Changing a minibinder against a bacterial carboxypeptidase regulatory-like domain

The target is a bacterial carboxypeptidase regulatory-like domain-containing protein: MRKLLTAALLALTTPLMAAEATGSIAGAADAGAQIVVTNIGSGEIIGIMVRDDGTYRAEGLKPGRDRIVETGPHHAPREVGVNAGKESQVDLAARK

The starting binder is: MIKREFYFRIEDFDVEIIVEDDPNGIVEVYLEKDGRSTTFKIFGKPTAEQLYNLIKLAIKEFEQ

Backbone model:
Amino acid sequence: MRKLLTAALLALTTPLMAAEATGSIAGAADAGAQIVVTNIGSGEIIGIMVRDDGTYRAEGLKPGRDRIVETGPHHAPREVGVNAGKESQVDLAARK
Amino acid sequence: MIKREFYFRIEDFDVEIIVEDDPNGIVEVYLEKDGRSTTFKIFGKPTAEQLYNLIKLAIKEFEQ
Repeated sequence: MRKLLTAALLALTTPLMAAEATGSIAGAADAGAQIVVTNIGSGEIIGIMVRDDGTYRAEGLKPGRDRIVETGPHHAPREVGVNAGKESQVDLAARK
Repeated sequence: MIKREFYFRIEDFDVEIIVEDDPNGIVEVYLEKDGRSTTFKIFGKPTAEQLYNLIKLAIKEFEQ
């Protein structure tokens, strides 16, 4: 009757948190330009404008690899990794 | 809430643009050609020129 050792050692399970499933990309680009961000895995497309101060920010992006394309000459597409809850810094204005 | 709808034909795409008078300034664009379609979102309030440039870029991405 001495069952003081309860086998109820619930392992310290870390519950999988319902993580916010979005990240962001920000950086410098040509003022007045436009940017399209495409999630390579899903094909989702988002458009944003570069501010007059030459900065941009794309938020609400699913984690994964994204393609970023800026308007104007001499801009090759860039690929960037997006991580949930993080902001990736990507400068697109290569000629400055 | 007020929604404004605009219809264009650009590069053989049927284009519908929905602009909501929303504090967040999201613009939705529907593109369709040859039975294929997609919707993309534009954050902010683009000028007409900015919107046209964004649509041309999105068409290129969609046709890849």

Every structure and binding outcome here is computed, and none is measured in the lab.

What is the verdict on Phe40→Val in the binder's fourth strand? Favourable: predicted binding goes up, making this the best design so far. Both side chains rest against the target's Ile45, but with valine, the binder's helix also meets Ile45 through Ala58. Removing the bulky ring may let strand and helix settle around that residue together.

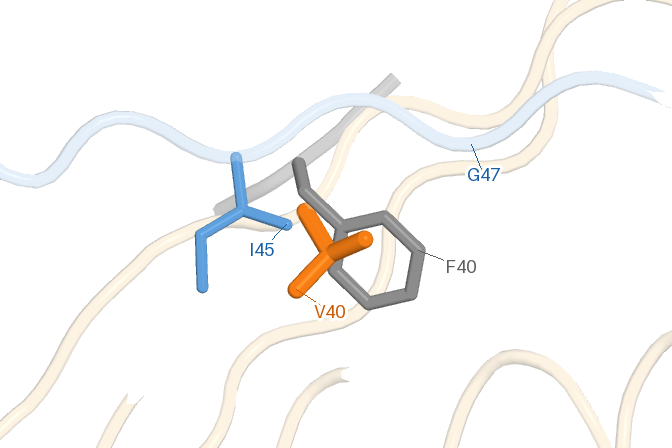
Phe40→Val beside target Ile45 and Gly47, with the old side chain gray, the new one orange and target residues blue. Dashes in these pictures mark polar contacts in a single prediction; the text follows the consensus of the predictions, so the two can differ.

Would Gln50→His with Leu57→Ile, both in the helix, impair recognition? No, predicted recognition holds about steady, and neither change is kept. Histidine retains glutamine's contact with target Gln34 and adds Met49. Isoleucine, as greasy as leucine, covers the same target patch of Val36, Val69 and Thr71.

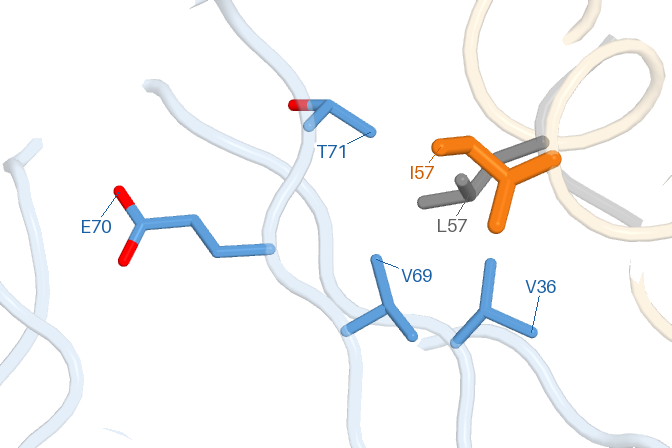
Leu57→Ile near target Val36, Val69 and Thr71.

Do Lys45→Glu, Gln50→Tyr, Leu57→Tyr and Gln64→Phe make a better or a worse binder? Far worse in the model, which finds no convincing way to dock the mutant. Positions 50 and 57 already lie against the target, so tyrosine rings could crowd the interface, though no single change can be blamed.

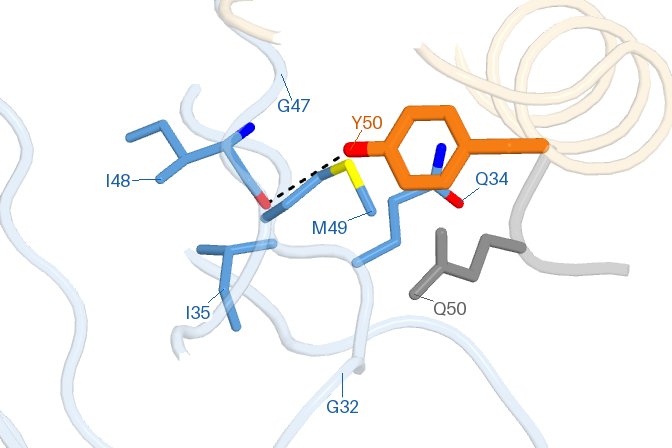
Gln50→Tyr with target Gly32, Gln34 and Met49.

How do Asp12→Gly, Leu57→Val and Ala58→Val fare? Predicted binding rises, and this becomes the best design so far. Val57 keeps leucine's target partners, Val58 reaches target Val36 as well as Ile45, and loop position 12 stays off the interface. The binder's Gln50 gains a hydrogen bond to the backbone of target Gly32, while other hydrogen bonds disappear. Shifting bulk along the helix may improve the fit, but the credit belongs to the set.

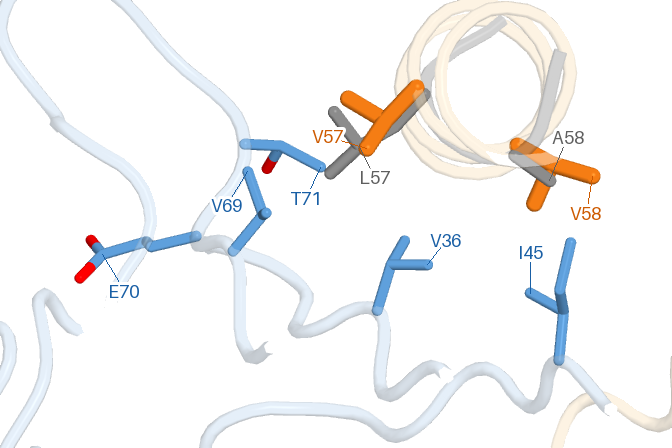
Leu57→Val and Ala58→Val with target Val36, Ile45, Val69 and Thr71.

Is it true that Tyr52→Leu would hurt recognition? No, the prediction stays about level, and tyrosine remains. Neither side chain at this helix position makes lasting contact with the target.

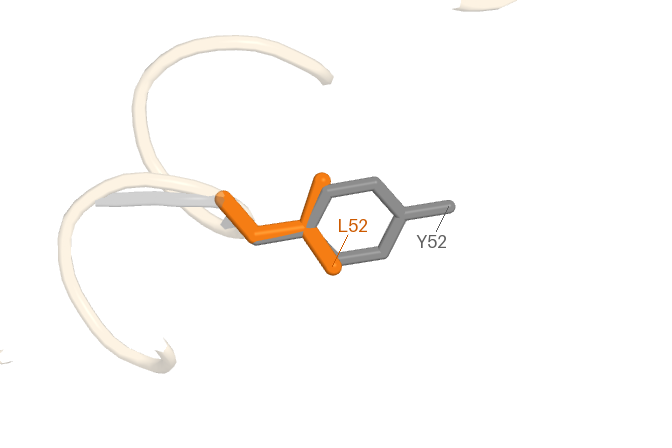
Tyr52→Leu, with no target residue close enough to draw.

Is the binder better or worse with Val40→Leu? It is predicted to be worse, so valine stays. Leucine touches the same target residues, Ile45 and Ile46, but the helix loses its hydrogen bond to target Gly32 and some packing on Val36 and Val69, despite new hydrogen bonds elsewhere. Like phenylalanine, leucine may be too long to let the helix sit snugly.

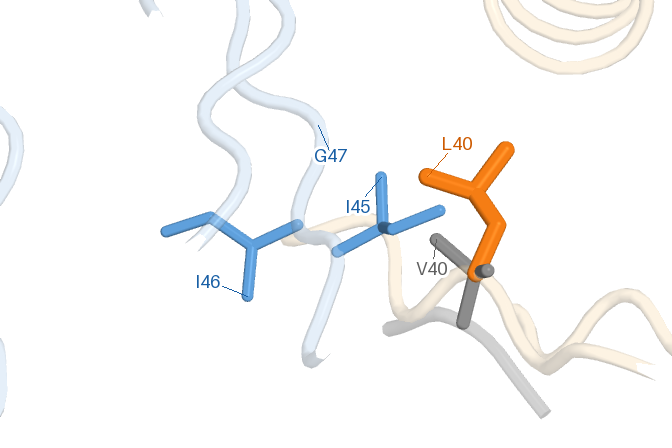
Val40→Leu beside target Ile45, Ile46 and Gly47.

What should we make of Phe43→Ile, Gly44→Tyr, Pro46→Met and Phe62→Tyr? Predicted binding drops sharply, with no reliable docked arrangement, and the mutant is discarded. In the best design so far, Phe43 covers target Ile46 and Ile48, and Pro46 rests on target Met49. Losing the ring could matter, as could replacing glycine and proline, which often set a loop's shape.

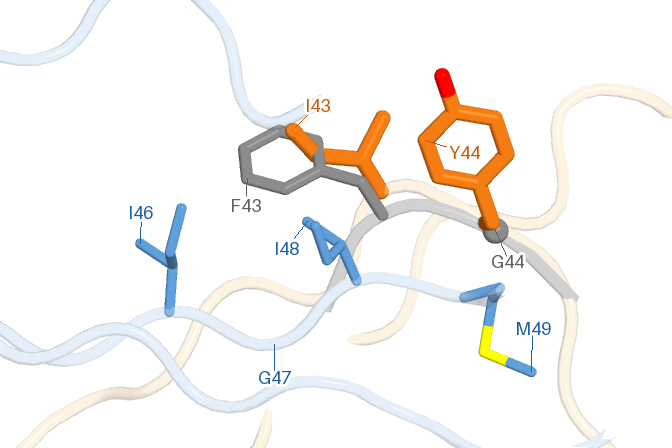
Phe43→Ile and Gly44→Tyr laid onto the earlier design's pose, near target Ile46, Ile48 and Met49.

Would Ile26→Leu, Thr39→Leu and Lys56→Arg weaken recognition? Yes, by a large predicted margin, so the set is dropped. None of these positions had a steady target contact, and Leu39 now only grazes target Ile45. The helix loses its links to target Gly32 and Val69, but the contacts hardly explain so large a fall.

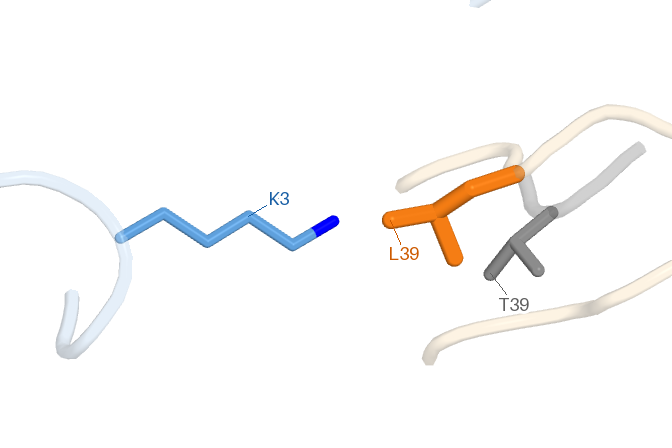
Thr39→Leu near target Lys3.

Does Lys45→His improve the binder or worsen it? Neither: it is comparable in the model, and lysine stays. Both side chains at this loop position just brush target Met49, so little is at stake.

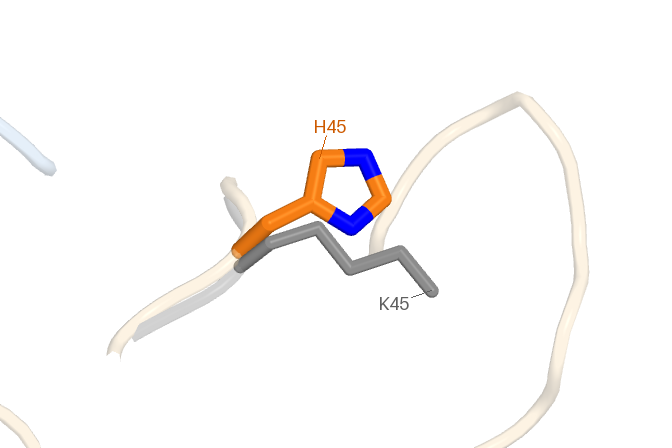
Lys45→His, with no target residue within drawing range.

What is the verdict on Lys56→Arg alone? Neutral: predicted binding is flat, and the change is not adopted. It preserves a positive charge at a helix position clear of the target. By itself, then, it cannot explain the fall seen alongside Ile26→Leu and Thr39→Leu.

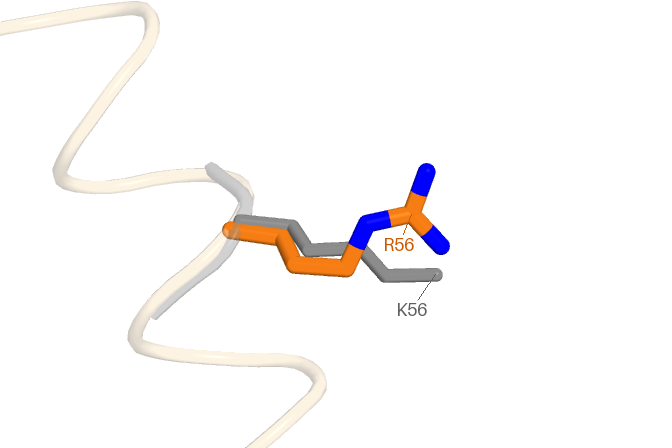
Lys56→Arg, with no target residue near enough to show.

Would Asn53→Leu impair recognition? No, the computed result is much the same, and asparagine remains. Either side chain leans on target Thr71, suggesting that this helix position accepts polar and greasy residues alike.

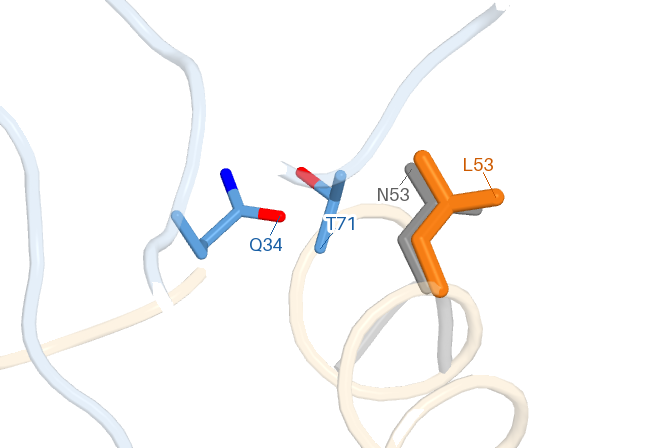
Asn53→Leu beside target Gln34 and Thr71.

Do Ile42→Val, Phe43→Leu and Pro46→Val give a better or a worse binder? A far worse one by prediction, and it is set aside. Val42 scarcely reaches target Gly47, Leu43 keeps Ile46 but loses Ile48, and Val46 slips away from Met49. Position 43 still bonds to the target's backbone, so strand pairing seems to need side-chain packing to support it.

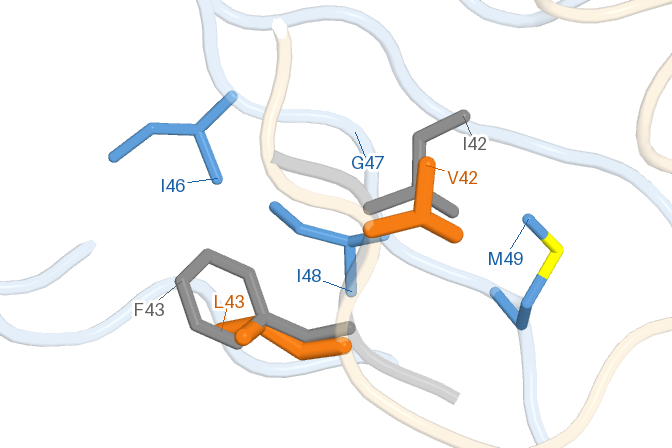
Phe43→Leu and Ile42→Val along target Ile46, Gly47, Ile48 and Met49.

How does the binder fare with Phe43→Val, Leu54→Gln, Glu61→Val and Gln64→Ala? Predicted binding falls steeply, no trustworthy complex emerges, and nothing is kept. Besides losing the Phe43 ring, the mutant turns Leu54 polar where it sat against target Gln34. Valine also cannot reproduce Glu61's hydrogen bond to target Thr38 or its salt bridge with Arg67. Any of these could contribute.

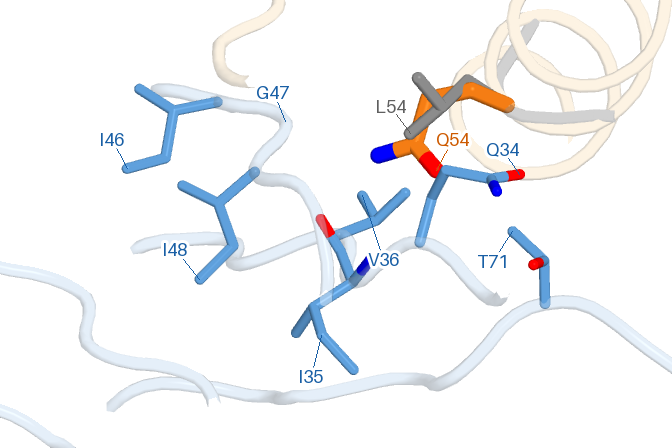
Leu54→Gln laid onto the earlier design's pose, near target Gln34, Val36 and Gly47.

Would Lys45→Met, Leu54→Tyr, Val58→Ala and Phe62→Met harm recognition? Yes, severely in the model, so they are dropped. Leu54 touched target Gln34, whereas tyrosine also spreads over Val36, Gly47 and Met49 and hydrogen-bonds to the Ile48 backbone. Yet the binder's Val40 loses target Ile46, Pro46 loses Met49, and Ala58 barely reaches Ile45. The ring may make its contacts at its neighbours' expense.

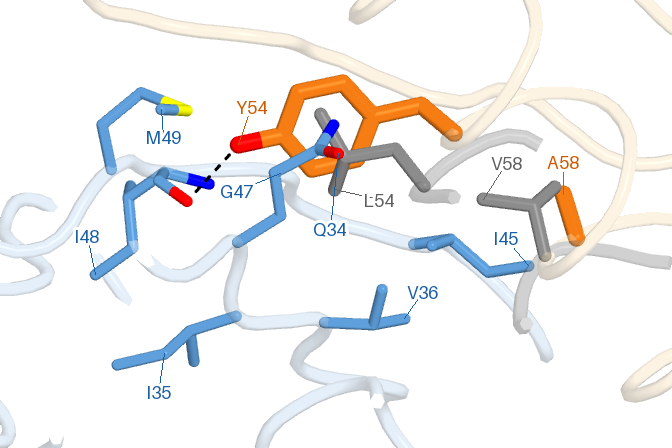
Leu54→Tyr and Val58→Ala among target Gln34, Val36, Ile45, Gly47 and Met49.

Is the binder better or worse for Lys41→Phe and Phe62→Tyr? It is predicted to be far worse, and neither change survives. Strand position 41 keeps its backbone hydrogen bond to target Gly47, but the new ring meets target Ala7 and the binder shifts. Tyr62, like phenylalanine, only skims target Ile45. The exposed ring may encourage a poorer placement.

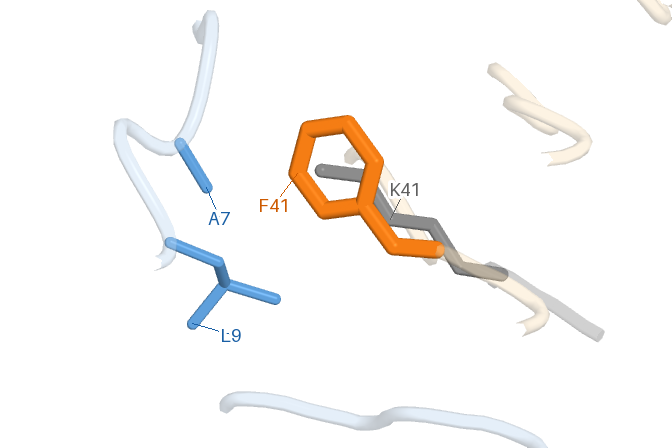
Lys41→Phe near target Ala7 and Leu9.

What about Lys41→Phe paired with Pro46→Ala? Unfavourable: predicted binding goes down, and the pair is dropped. The bond to target Gly47 persists and Ala46 still touches Met49, so the contacts offer no clear cause. Both Phe41 mutants lose ground, which casts suspicion on that change without isolating it.

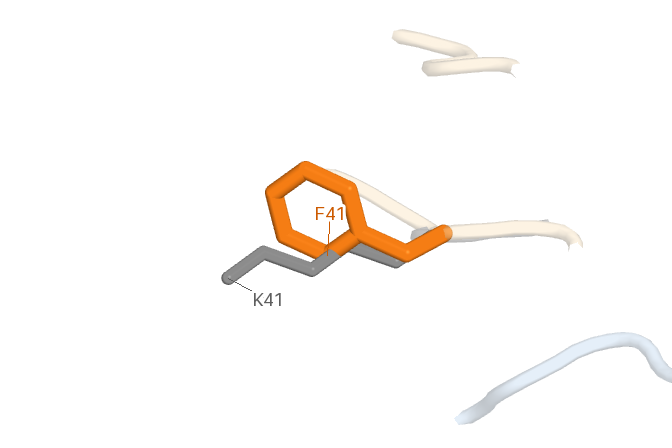
Lys41→Phe, with no target residue close enough to appear.

Would Lys3→Tyr, Glu5→Thr, Phe8→Ala and Val58→Ala impair recognition? No, predicted recognition improves, and this is now the best design so far. The first three lie in the binder's first strand, off the interface, while Ala58 loosens valine's contact with target Val36 and Ile45. The contacts don't explain the gain, but valine at 58 is evidently dispensable here.

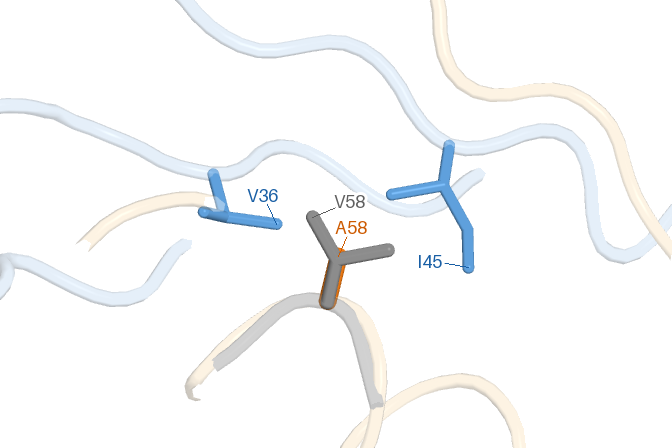
Val58→Ala beside target Val36 and Ile45.

Do Met1→Ser and Thr39→Leu make a better or a worse binder? A better one in the model, and it takes over as the best design so far. Position 1 stays clear of the target, Leu39 grazes target Ile45 as threonine did, and the binder's Val57 even loses target Val69. The cause is unclear. Since Leu39 is tolerated here, its earlier poor showing may reflect Ile26→Leu or that particular combination.

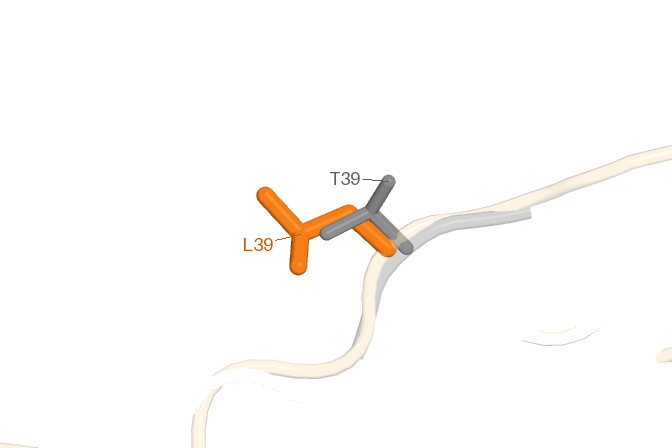
Thr39→Leu, with no target residue close enough to draw.

What is the verdict on Val40→Ile, Gln50→Glu and Glu61→Gln? Unfavourable: predicted binding declines, and the changes are not kept. Ile40 retains valine's partners, but Glu50 loses the hydrogen bond to target Gly32 and the contact with Met49. Uncharged Gln61 gives up the salt bridge to target Arg67 and the hydrogen bond to Thr38. Weaker anchoring at both ends of the helix is a plausible reason.

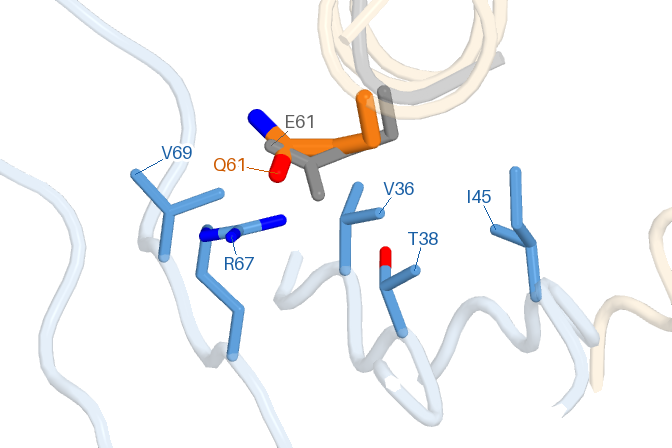
Glu61→Gln near target Thr38, Ile45 and Arg67.

The overall best design is the mutant that added Met1→Ser and Thr39→Leu. It also carries Lys3→Tyr, Glu5→Thr, Phe8→Ala, Asp12→Gly, Phe40→Val and Leu57→Val. It is predicted to bind far better than the start, with a confidently modelled interface.

Its sequence is: SIYRTFYARIEGFDVEIIVEDDPNGIVEVYLEKDGRSTLVKIFGKPTAEQLYNLIKVAIKEFEQ

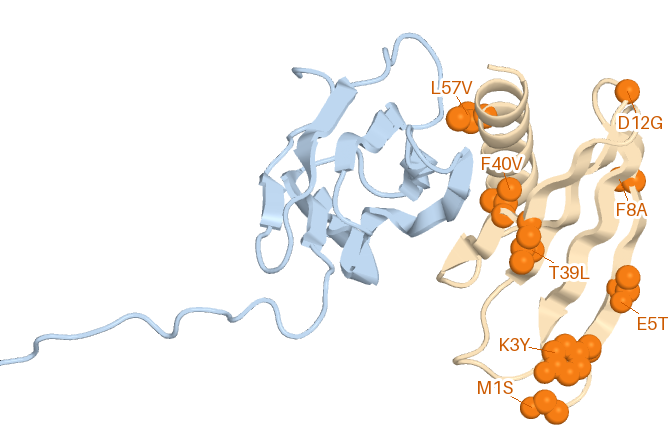
The whole final complex, with the target pale blue, the binder pale orange and side chains that differ from the start as orange spheres.

For this target, the predictions favour a binder strand whose backbone pairs with target Gly47 through positions 41 and 43, supported by well-sized hydrophobic side chains. Compact valine at 40 suits target Ile45 and Ile46, where leucine and phenylalanine do less well. Ile42 rests on target Gly47, Phe43 spans Ile46 and Ile48, and Pro46 covers Met49.

Along the binder's helix, the predictions favour modest aliphatic residues between polar anchors. Leu54 meets target Gln34, and Val57 meets Val36 and Thr71. At one end, Gln50 hydrogen-bonds to the target's Gly32 backbone, though histidine was tolerated in an earlier design. At the other, negatively charged Glu61 engages target Thr38 and Arg67.

The model advises against shrinking Phe43, removing Glu61's charge, or putting aromatic rings at 41, 54 or 57, although each of those warnings comes from mutants with several changes.